# Mutating a minibinder against an Abiotrophia transcriptional regulator

A tryptophan stands at one edge of this binding site, offering its broad ring to a partner. Beyond it, the mostly helical surface runs past a patch of leucines to a cluster of arginines. The target is a helix-turn-helix transcriptional regulator from Abiotrophia, possibly just one domain of it, and the binder is a 91-residue helical miniprotein.

Target: MKEVIAHLIKTKRQAQGMTQRALAQGICTQAVISKIEKGTVMPSVELFAKLSSRLALSQEEINQLFHVRNLAQQTIFNQEMRRILEQRDYKALEVVLKRLDPTQLAGDDVYYYQWLQAVNDYSLSQDVESYRSRLEKLLDQVAGLPALYCQVLASMGLLNMDLEAYQVARSYYETILVRLDSLEDCRFKMRVYYRLAEICLAMNDQEAAYHYYSEALEVAKAAESFYLLGLTYLGLTKLLENQAMIEEARTACQKALQVFELEGAESGANQARWVLNRLKNQN

Starting binder: SRREAERKVREFLRFILSVLEAMESESLEERRDNFQWLLRQFEDFFRENSLNRELLESLHEQVRRARKQVNDDVNRRIFQRIMDRIERFLS

Computed backbone of the complex, before any changes:
């Protein structure tokens, strides 16, 4: 969100030939404008309203900005549905979809429903070719819906990861990456970076894998989130071990274990303990 | 030595079973992620240890028995992928 506002303000100010000082005059300091345009500060509603007026933002531009924020809470793809999909709780998915009346869906929700139905049908049939075909058709239809477009790309990426088609999976996630800064869902951002790192690790692209694990850590720190953090440290452990950096690998693995123990994630904790014991016997 | 290799296989099997047991209470996404890591641990184990065919067949049989006791289709598929990896090393 901060990035979307930053881009909008900077673009509109520059298009009018206006300096940051001129934009700030009588509203705030130039330093505040600079921070807003760098995406480091979120303006208050009151501050944004004054800036919007001076920049002559149209009501549709303002509505587009708030629509992006509100879309995540007003569509059938809400916070609850995101959690269902993150956990791949296909029984809960099926229950929610059966309660929807597709004839009552309007706007973007028609396409969200089609995507979610494709995911659900695949969980039941395991029909790879039908699923691929439905997702490909959706990509053509939803290119103008950035959030859904990225979700459909992620579904294609995950499908190809499950098929061990890592080059194809990487291509889908890299297409998301170009658009990642415009998305507000930080857990989705962490998942995209984590999946890219995992794909690169499987492909033996160690430099890219390290980069993407590092990006996942940065998003997790900024969001103060433990989501995928333990697995990310486990991935860094593997990369450091591959480079014979055994002490650094032990340190990363200890961090993975600490995160898994804090979360009560016993599978991850057991794996971190196994790796740590193995590294303990190496110098 | 053969005795050391047998001990390492038993420890690895115990580790595998502990992870798979813990997965039964996890979401399917958590299971998928932990499964991918478990496969990497499996590959590391075989690369670092020179296991003879008899030990690989013993490991395969023990994983097969554990798979038959699983009530969950997702976990059953995870066990099958592990068995397929062992079979790849046997071939």

Every structure and effect here is a computed prediction, with no binding measurements behind it.

The binder's first helix lies against the target's tryptophan, W274, and its second helix stretches across the site. Each variant is compared with the parent, the best design so far. Mutations always refer to the binder.

## I78M

I78, in helix 4, has no lasting contact with the target. With methionine here, the design is predicted to bind more tightly, and it becomes the parent.

M78 makes no steady contact either. Elsewhere, the binder's E48 no longer sits near the like-charged target E241, but the contacts offer no clear explanation for the gain.

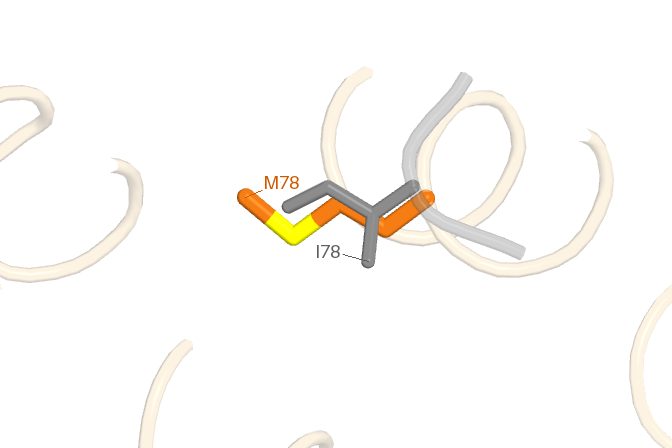
I78M, with no target residue near enough to draw; close-ups show old side chains in gray, new ones in orange and target residues in blue. Throughout, dashed lines are the polar contacts of just the one model drawn; the text counts only contacts that most of the models share.

## S18T/L28Y

S18, in helix 1, makes a backbone hydrogen bond with target N270. L28, at the start of helix 2, rests on target R88 and bonds backbone to backbone with Q87. The variant is expected to be a weaker binder.

T18 only grazes N270, while Y28 keeps the R88 contact but loses the bond to Q87. Bulkier side chains may disturb the close approach these bonds need, though either mutation could be responsible.

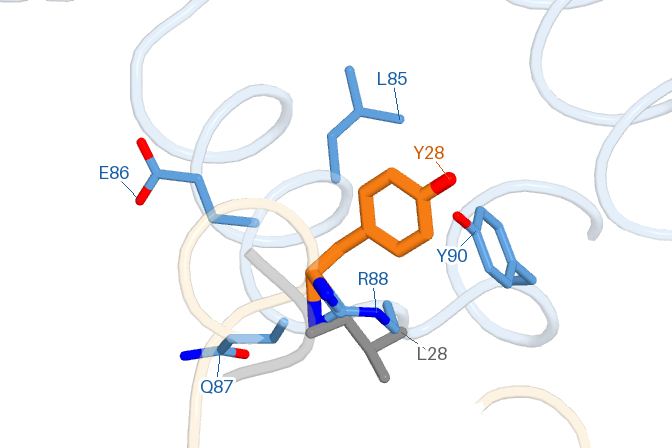
L28Y beside target E86, Q87, R88 and Y90.

## E11L/F15S

Both positions are in helix 1, where E11 brushes target W274 and F15 packs against Q271 and W274. This pair is predicted to bind far more weakly.

The variant has no reliable placement on the target. Serine cannot replace a phenyl ring against tryptophan, so F15S is the likelier cause, although it is not tested alone.

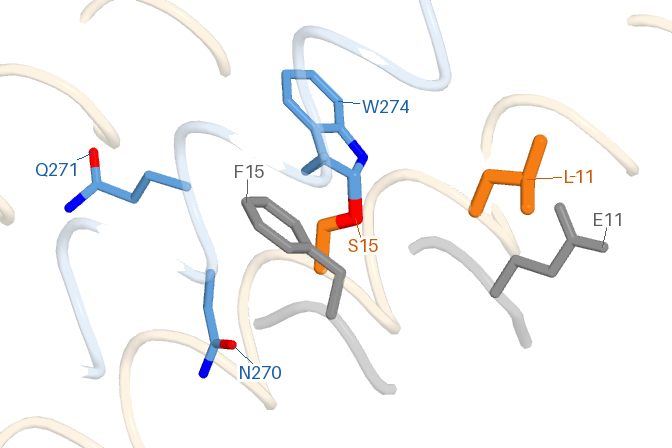
F15S and E11L near target N270, Q271 and W274.

## Q69E

Q69 sits in the loop after helix 3, without a steady target contact. Predicted binding is about the same with glutamate, so the parent stays.

E69 finds no partner either. Elsewhere, the binder's D44 loses a salt bridge to target R278, at little apparent cost.

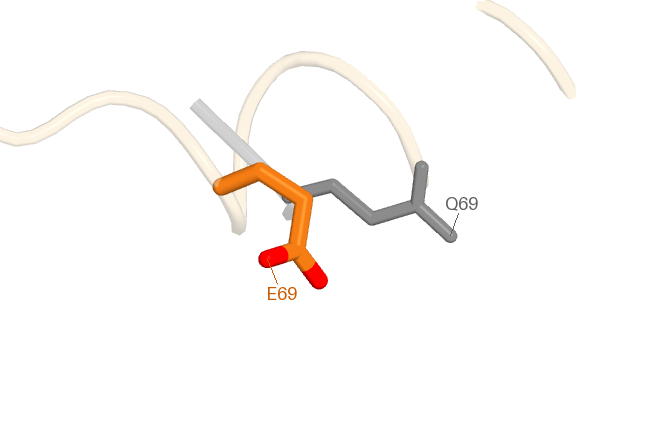
Q69E, with no target residue within drawing range.

## S27T

S27, in the loop before helix 2, leans on target Q87. The variant is expected to bind about as well as the parent and is set aside.

T27 keeps that contact, suggesting there is room for the extra methyl group but little to gain from it.

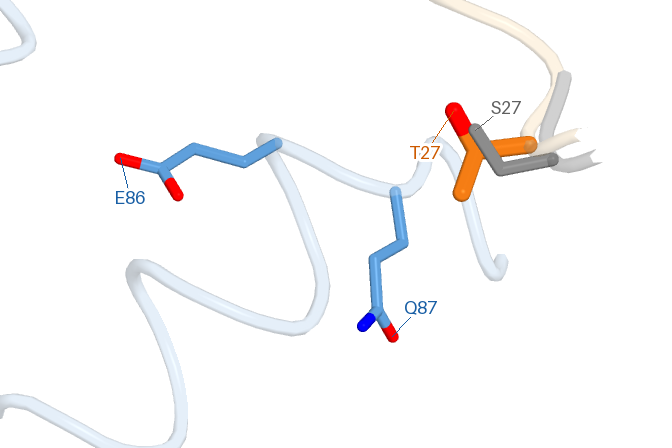
S27T next to target E86 and Q87.

## F12T/N34D

F12, in helix 1, packs on target W274. N34, in helix 2, hydrogen-bonds with target S267 and makes a backbone bond with Q271. A much weaker binder is expected from this combination.

No dependable pose emerges. Threonine removes an aromatic partner for W274, while aspartate replaces a side-chain hydrogen-bond donor with a negative charge. Either could be costly.

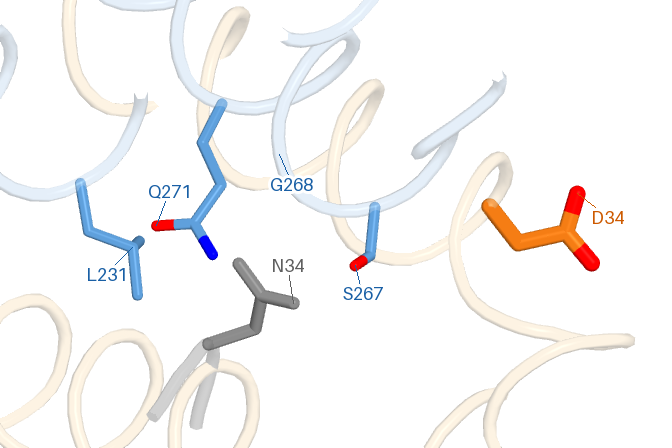
N34D overlaid on the parent's pose, with target L231, S267, G268 and Q271.

## R40Y/R65E

R40, in helix 2, forms a salt bridge with target E198 and touches L201. R65, in helix 3, has no steady target partner. The variant is predicted to bind more tightly and takes over as parent.

Y40 gives up the salt bridge and packs against L201 and K238, while E65 makes no lasting contact. An aromatic ring plausibly suits the leucine and the lysine's hydrocarbon stem, but R65E may also contribute.

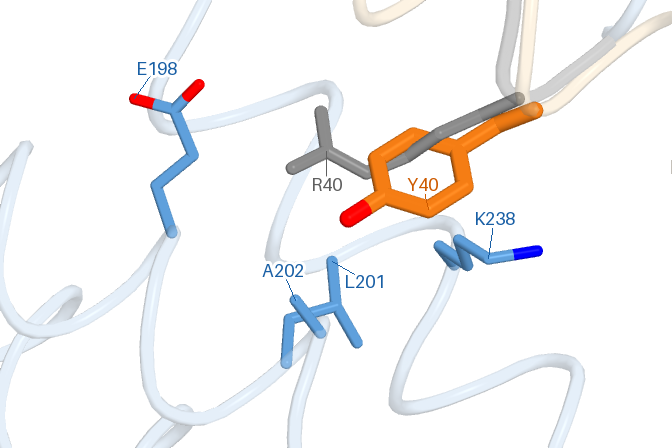
R40Y among target E198, L201, A202 and K238.

## Q41Y

Q41, in helix 2, only skims target Q271, W274, V275 and R278. Tyrosine leaves predicted binding essentially unchanged, and the parent is retained.

Y41 hydrogen-bonds with Q271 and packs against it and V275. However, the binder's S18 loses its bond to N270, and N34 rearranges its contacts, so gains and losses may cancel.

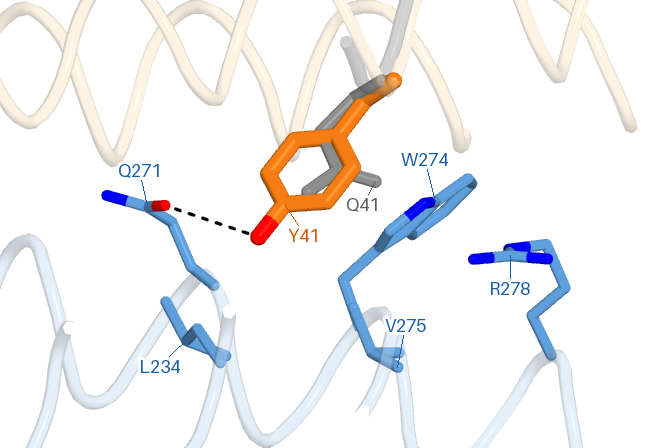
Q41Y facing target L234, Q271, W274, V275 and R278.

## S27T/Q41Y/Q69E

In the parent, S27 touches target Q87, Q41 lightly meets the surface around Q271, and Q69 has no steady partner. Together, the mutations are predicted to make no real difference, and they are not adopted.

T27 stays on Q87, Y41 packs on Q271 and V275, and E69 remains unpaired. Three individually neutral changes stay neutral in combination.

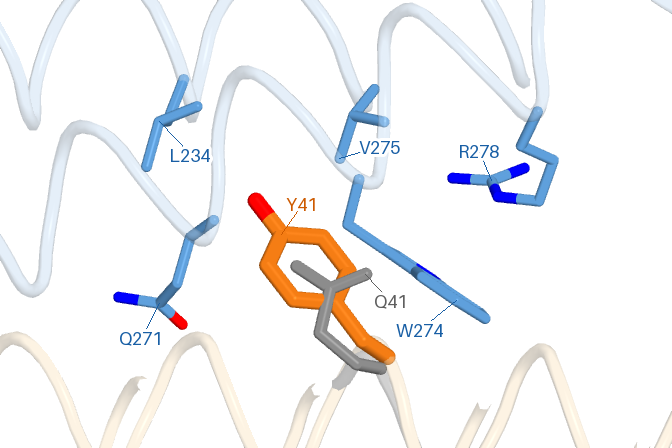
Q41Y in the triple variant, near target Q271, W274 and V275.

## D33Y/Y40E

D33, in helix 2, forms a salt bridge with target R195, touches L231 and lies near the like-charged E198. Y40 rests on target L201 and K238. The result is expected to be a far weaker binder.

Its position on the target is uncertain. Y33 puts a large neutral ring where an acid paired with arginine, and E40 swaps a packing ring for a negative charge near E198. Both are plausible causes.

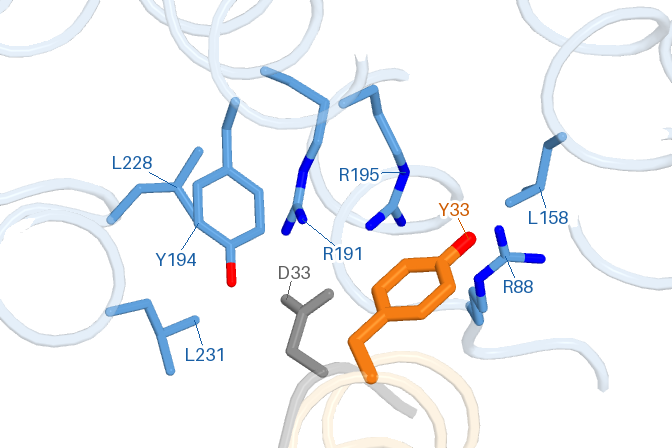
D33Y superimposed on the parent's pose, with target R191, Y194, R195 and L231.

## S25T/S27D/V74R

Of these residues, only S27 steadily touches the target, at Q87. S25 is in the same loop, and V74 is in helix 4. This variant is predicted to bind much more weakly.

D27 still touches Q87, and T25 and R74 make no steady contacts. The binder's L28 and E29 lose packing on target Y90 and R88, respectively, while its E30 approaches the like-charged target E263. The loop may have shifted unfavorably, or R74 may disturb the fold.

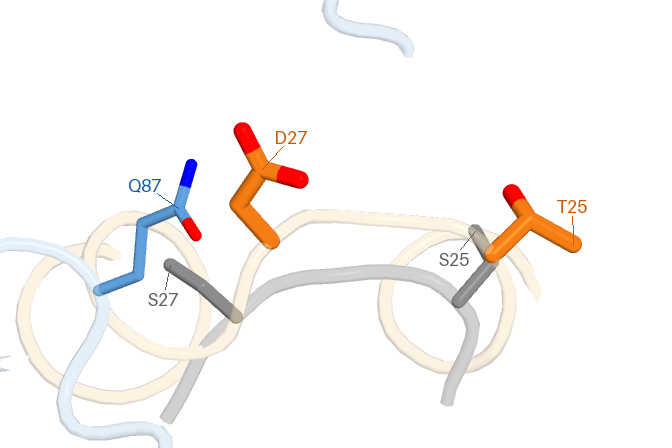
S27D and S25T with target Q87.

## L38M/Y40E

L38, in helix 2, makes a backbone hydrogen bond with target Q271, and Y40 lies against L201 and K238. A far weaker binder is expected here.

The variant has no convincing pose. Y40E has now appeared in two such variants, which makes it a suspect, though M38 could also upset helix packing.

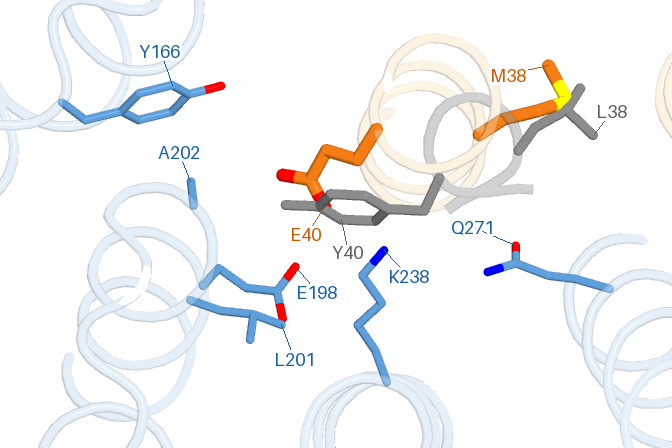
Y40E and L38M near target E198, L201, K238 and Q271.

## S27T on the R40Y/R65E parent

S27 still rests on target Q87 in this parent. Once again, threonine leaves predicted binding about level, and serine stays.

T27 preserves the contact, so either small hydroxyl side chain appears to fit.

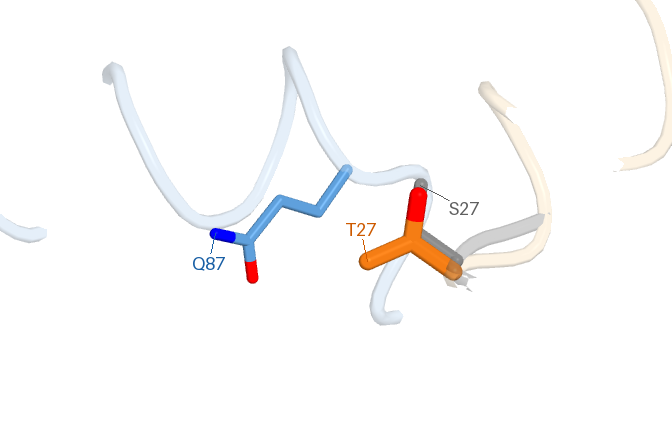
S27T against target Q87.

## E29Q/W37M

Both residues are in helix 2. E29 packs along target E86, Q87 and R88, shares a backbone bond with Q87, and forms salt bridges with R88 and R195. W37 hydrogen-bonds to target Y194 and covers L234, G235 and K238. The variant is expected to be about as strong a binder as the parent, which stays.

Q29 loses the salt bridges but keeps its packing and backbone bond, and hydrogen-bonds to R88. M37 still covers L234 and G235, and the binder's Q41 gains a hydrogen bond to target R278. The retained packing may explain this tolerance.

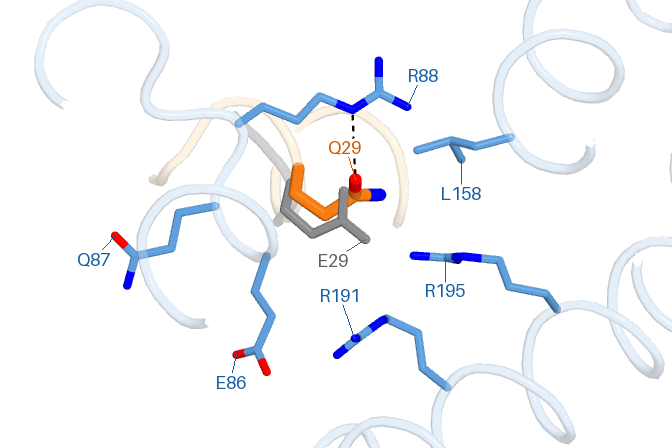
E29Q beside target E86, Q87, R88 and R195.

## F12L/L28F/Y40E

F12 packs on target W274, L28 touches Y90 and shares a backbone bond with Q87, and Y40 meets L201 and K238. With all three replaced, the design is predicted to bind far more weakly.

No trustworthy pose is found. Y40E is again a suspect, but a smaller residue against W274 or a bulkier one at 28 could also hurt.

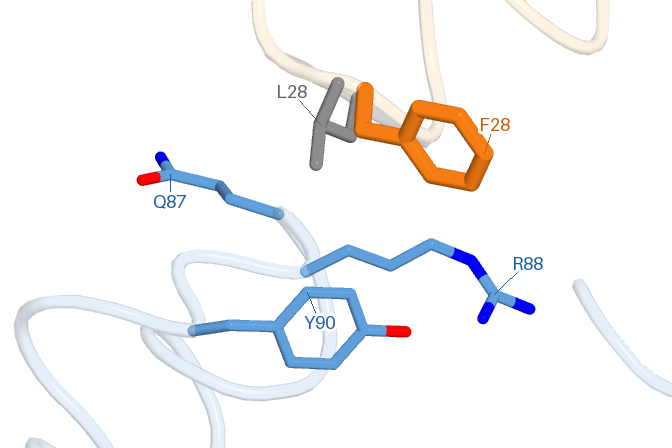
L28F laid over the parent's pose, with target Q87, R88 and Y90.

## Q41Y/Q69E/F79K

Q41 lightly touches the target around Q271 and V275, while neither Q69 nor F79, in helix 4, has a steady contact. This variant is expected to be a stronger binder and becomes the parent.

Y41 hydrogen-bonds with Q271 and packs on it and V275, and E69 now hydrogen-bonds with target Q126. The binder's Q36 reaches target E198 and its R64 pairs with E164, although L28 loses its backbone bond to Q87. K79 has no steady contact. Since Q41Y and Q69E were neutral earlier, F79K may help indirectly by adjusting how the helices sit, but it is never tested alone.

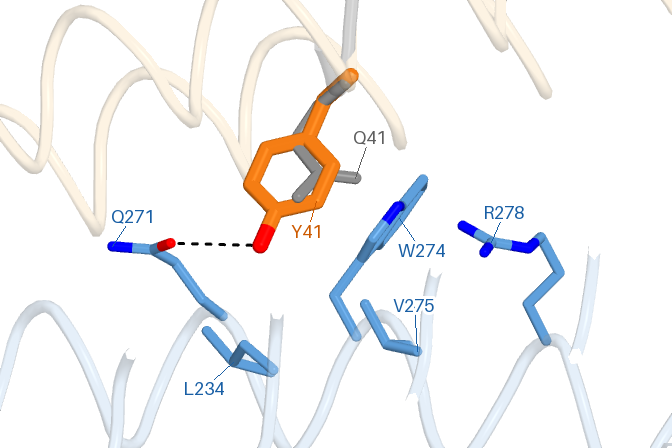
Q41Y in this variant, beside target Q271, W274, V275 and R278.

## The best design

The best design overall carries R40Y/Q41Y/R65E/Q69E/I78M/F79K. It is predicted to bind far more tightly than the starting design, with a confidently modelled interface.

Final binder: SRREAERKVREFLRFILSVLEAMESESLEERRDNFQWLLYYFEDFFRENSLNRELLESLHEQVREARKEVNDDVNRRMKQRIMDRIERFLS

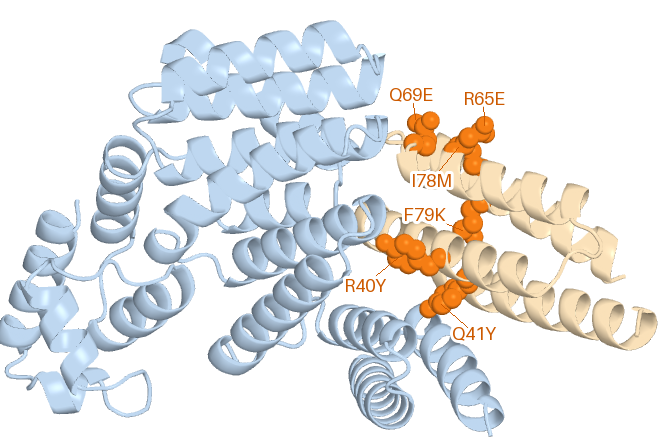
The final complex, with the target in pale blue, the binder in pale orange and mutated side chains as orange spheres.

## What this target wants

The predictions favor aromatic rings at binder positions 12 and 15 against target W274, and a neutral hydrogen-bonding residue at 34 beside S267 and Q271. Along helix 2, they favor a sizeable hydrophobic side chain at 37 over L234 and G235, and tyrosine at 40 against L201 and K238. Tyrosine also fits at 41, though it brings no predicted gain alone.

Acids at binder positions 29 and 33 complement the target's R88, R191 and R195, although glutamine at 29 is tolerated alongside W37M. Serine or threonine suits 27, and leucine is the safest choice at 28. Helix 4 positions without direct contacts also deserve attention, as I78M shows.

The predictions argue against glutamate at 40, shrinking the rings at 12 and 15, aspartate at 27 or 34, and aromatic bulk at 28 or 33. Each of these warnings comes from variants with several mutations, so individual blame remains uncertain.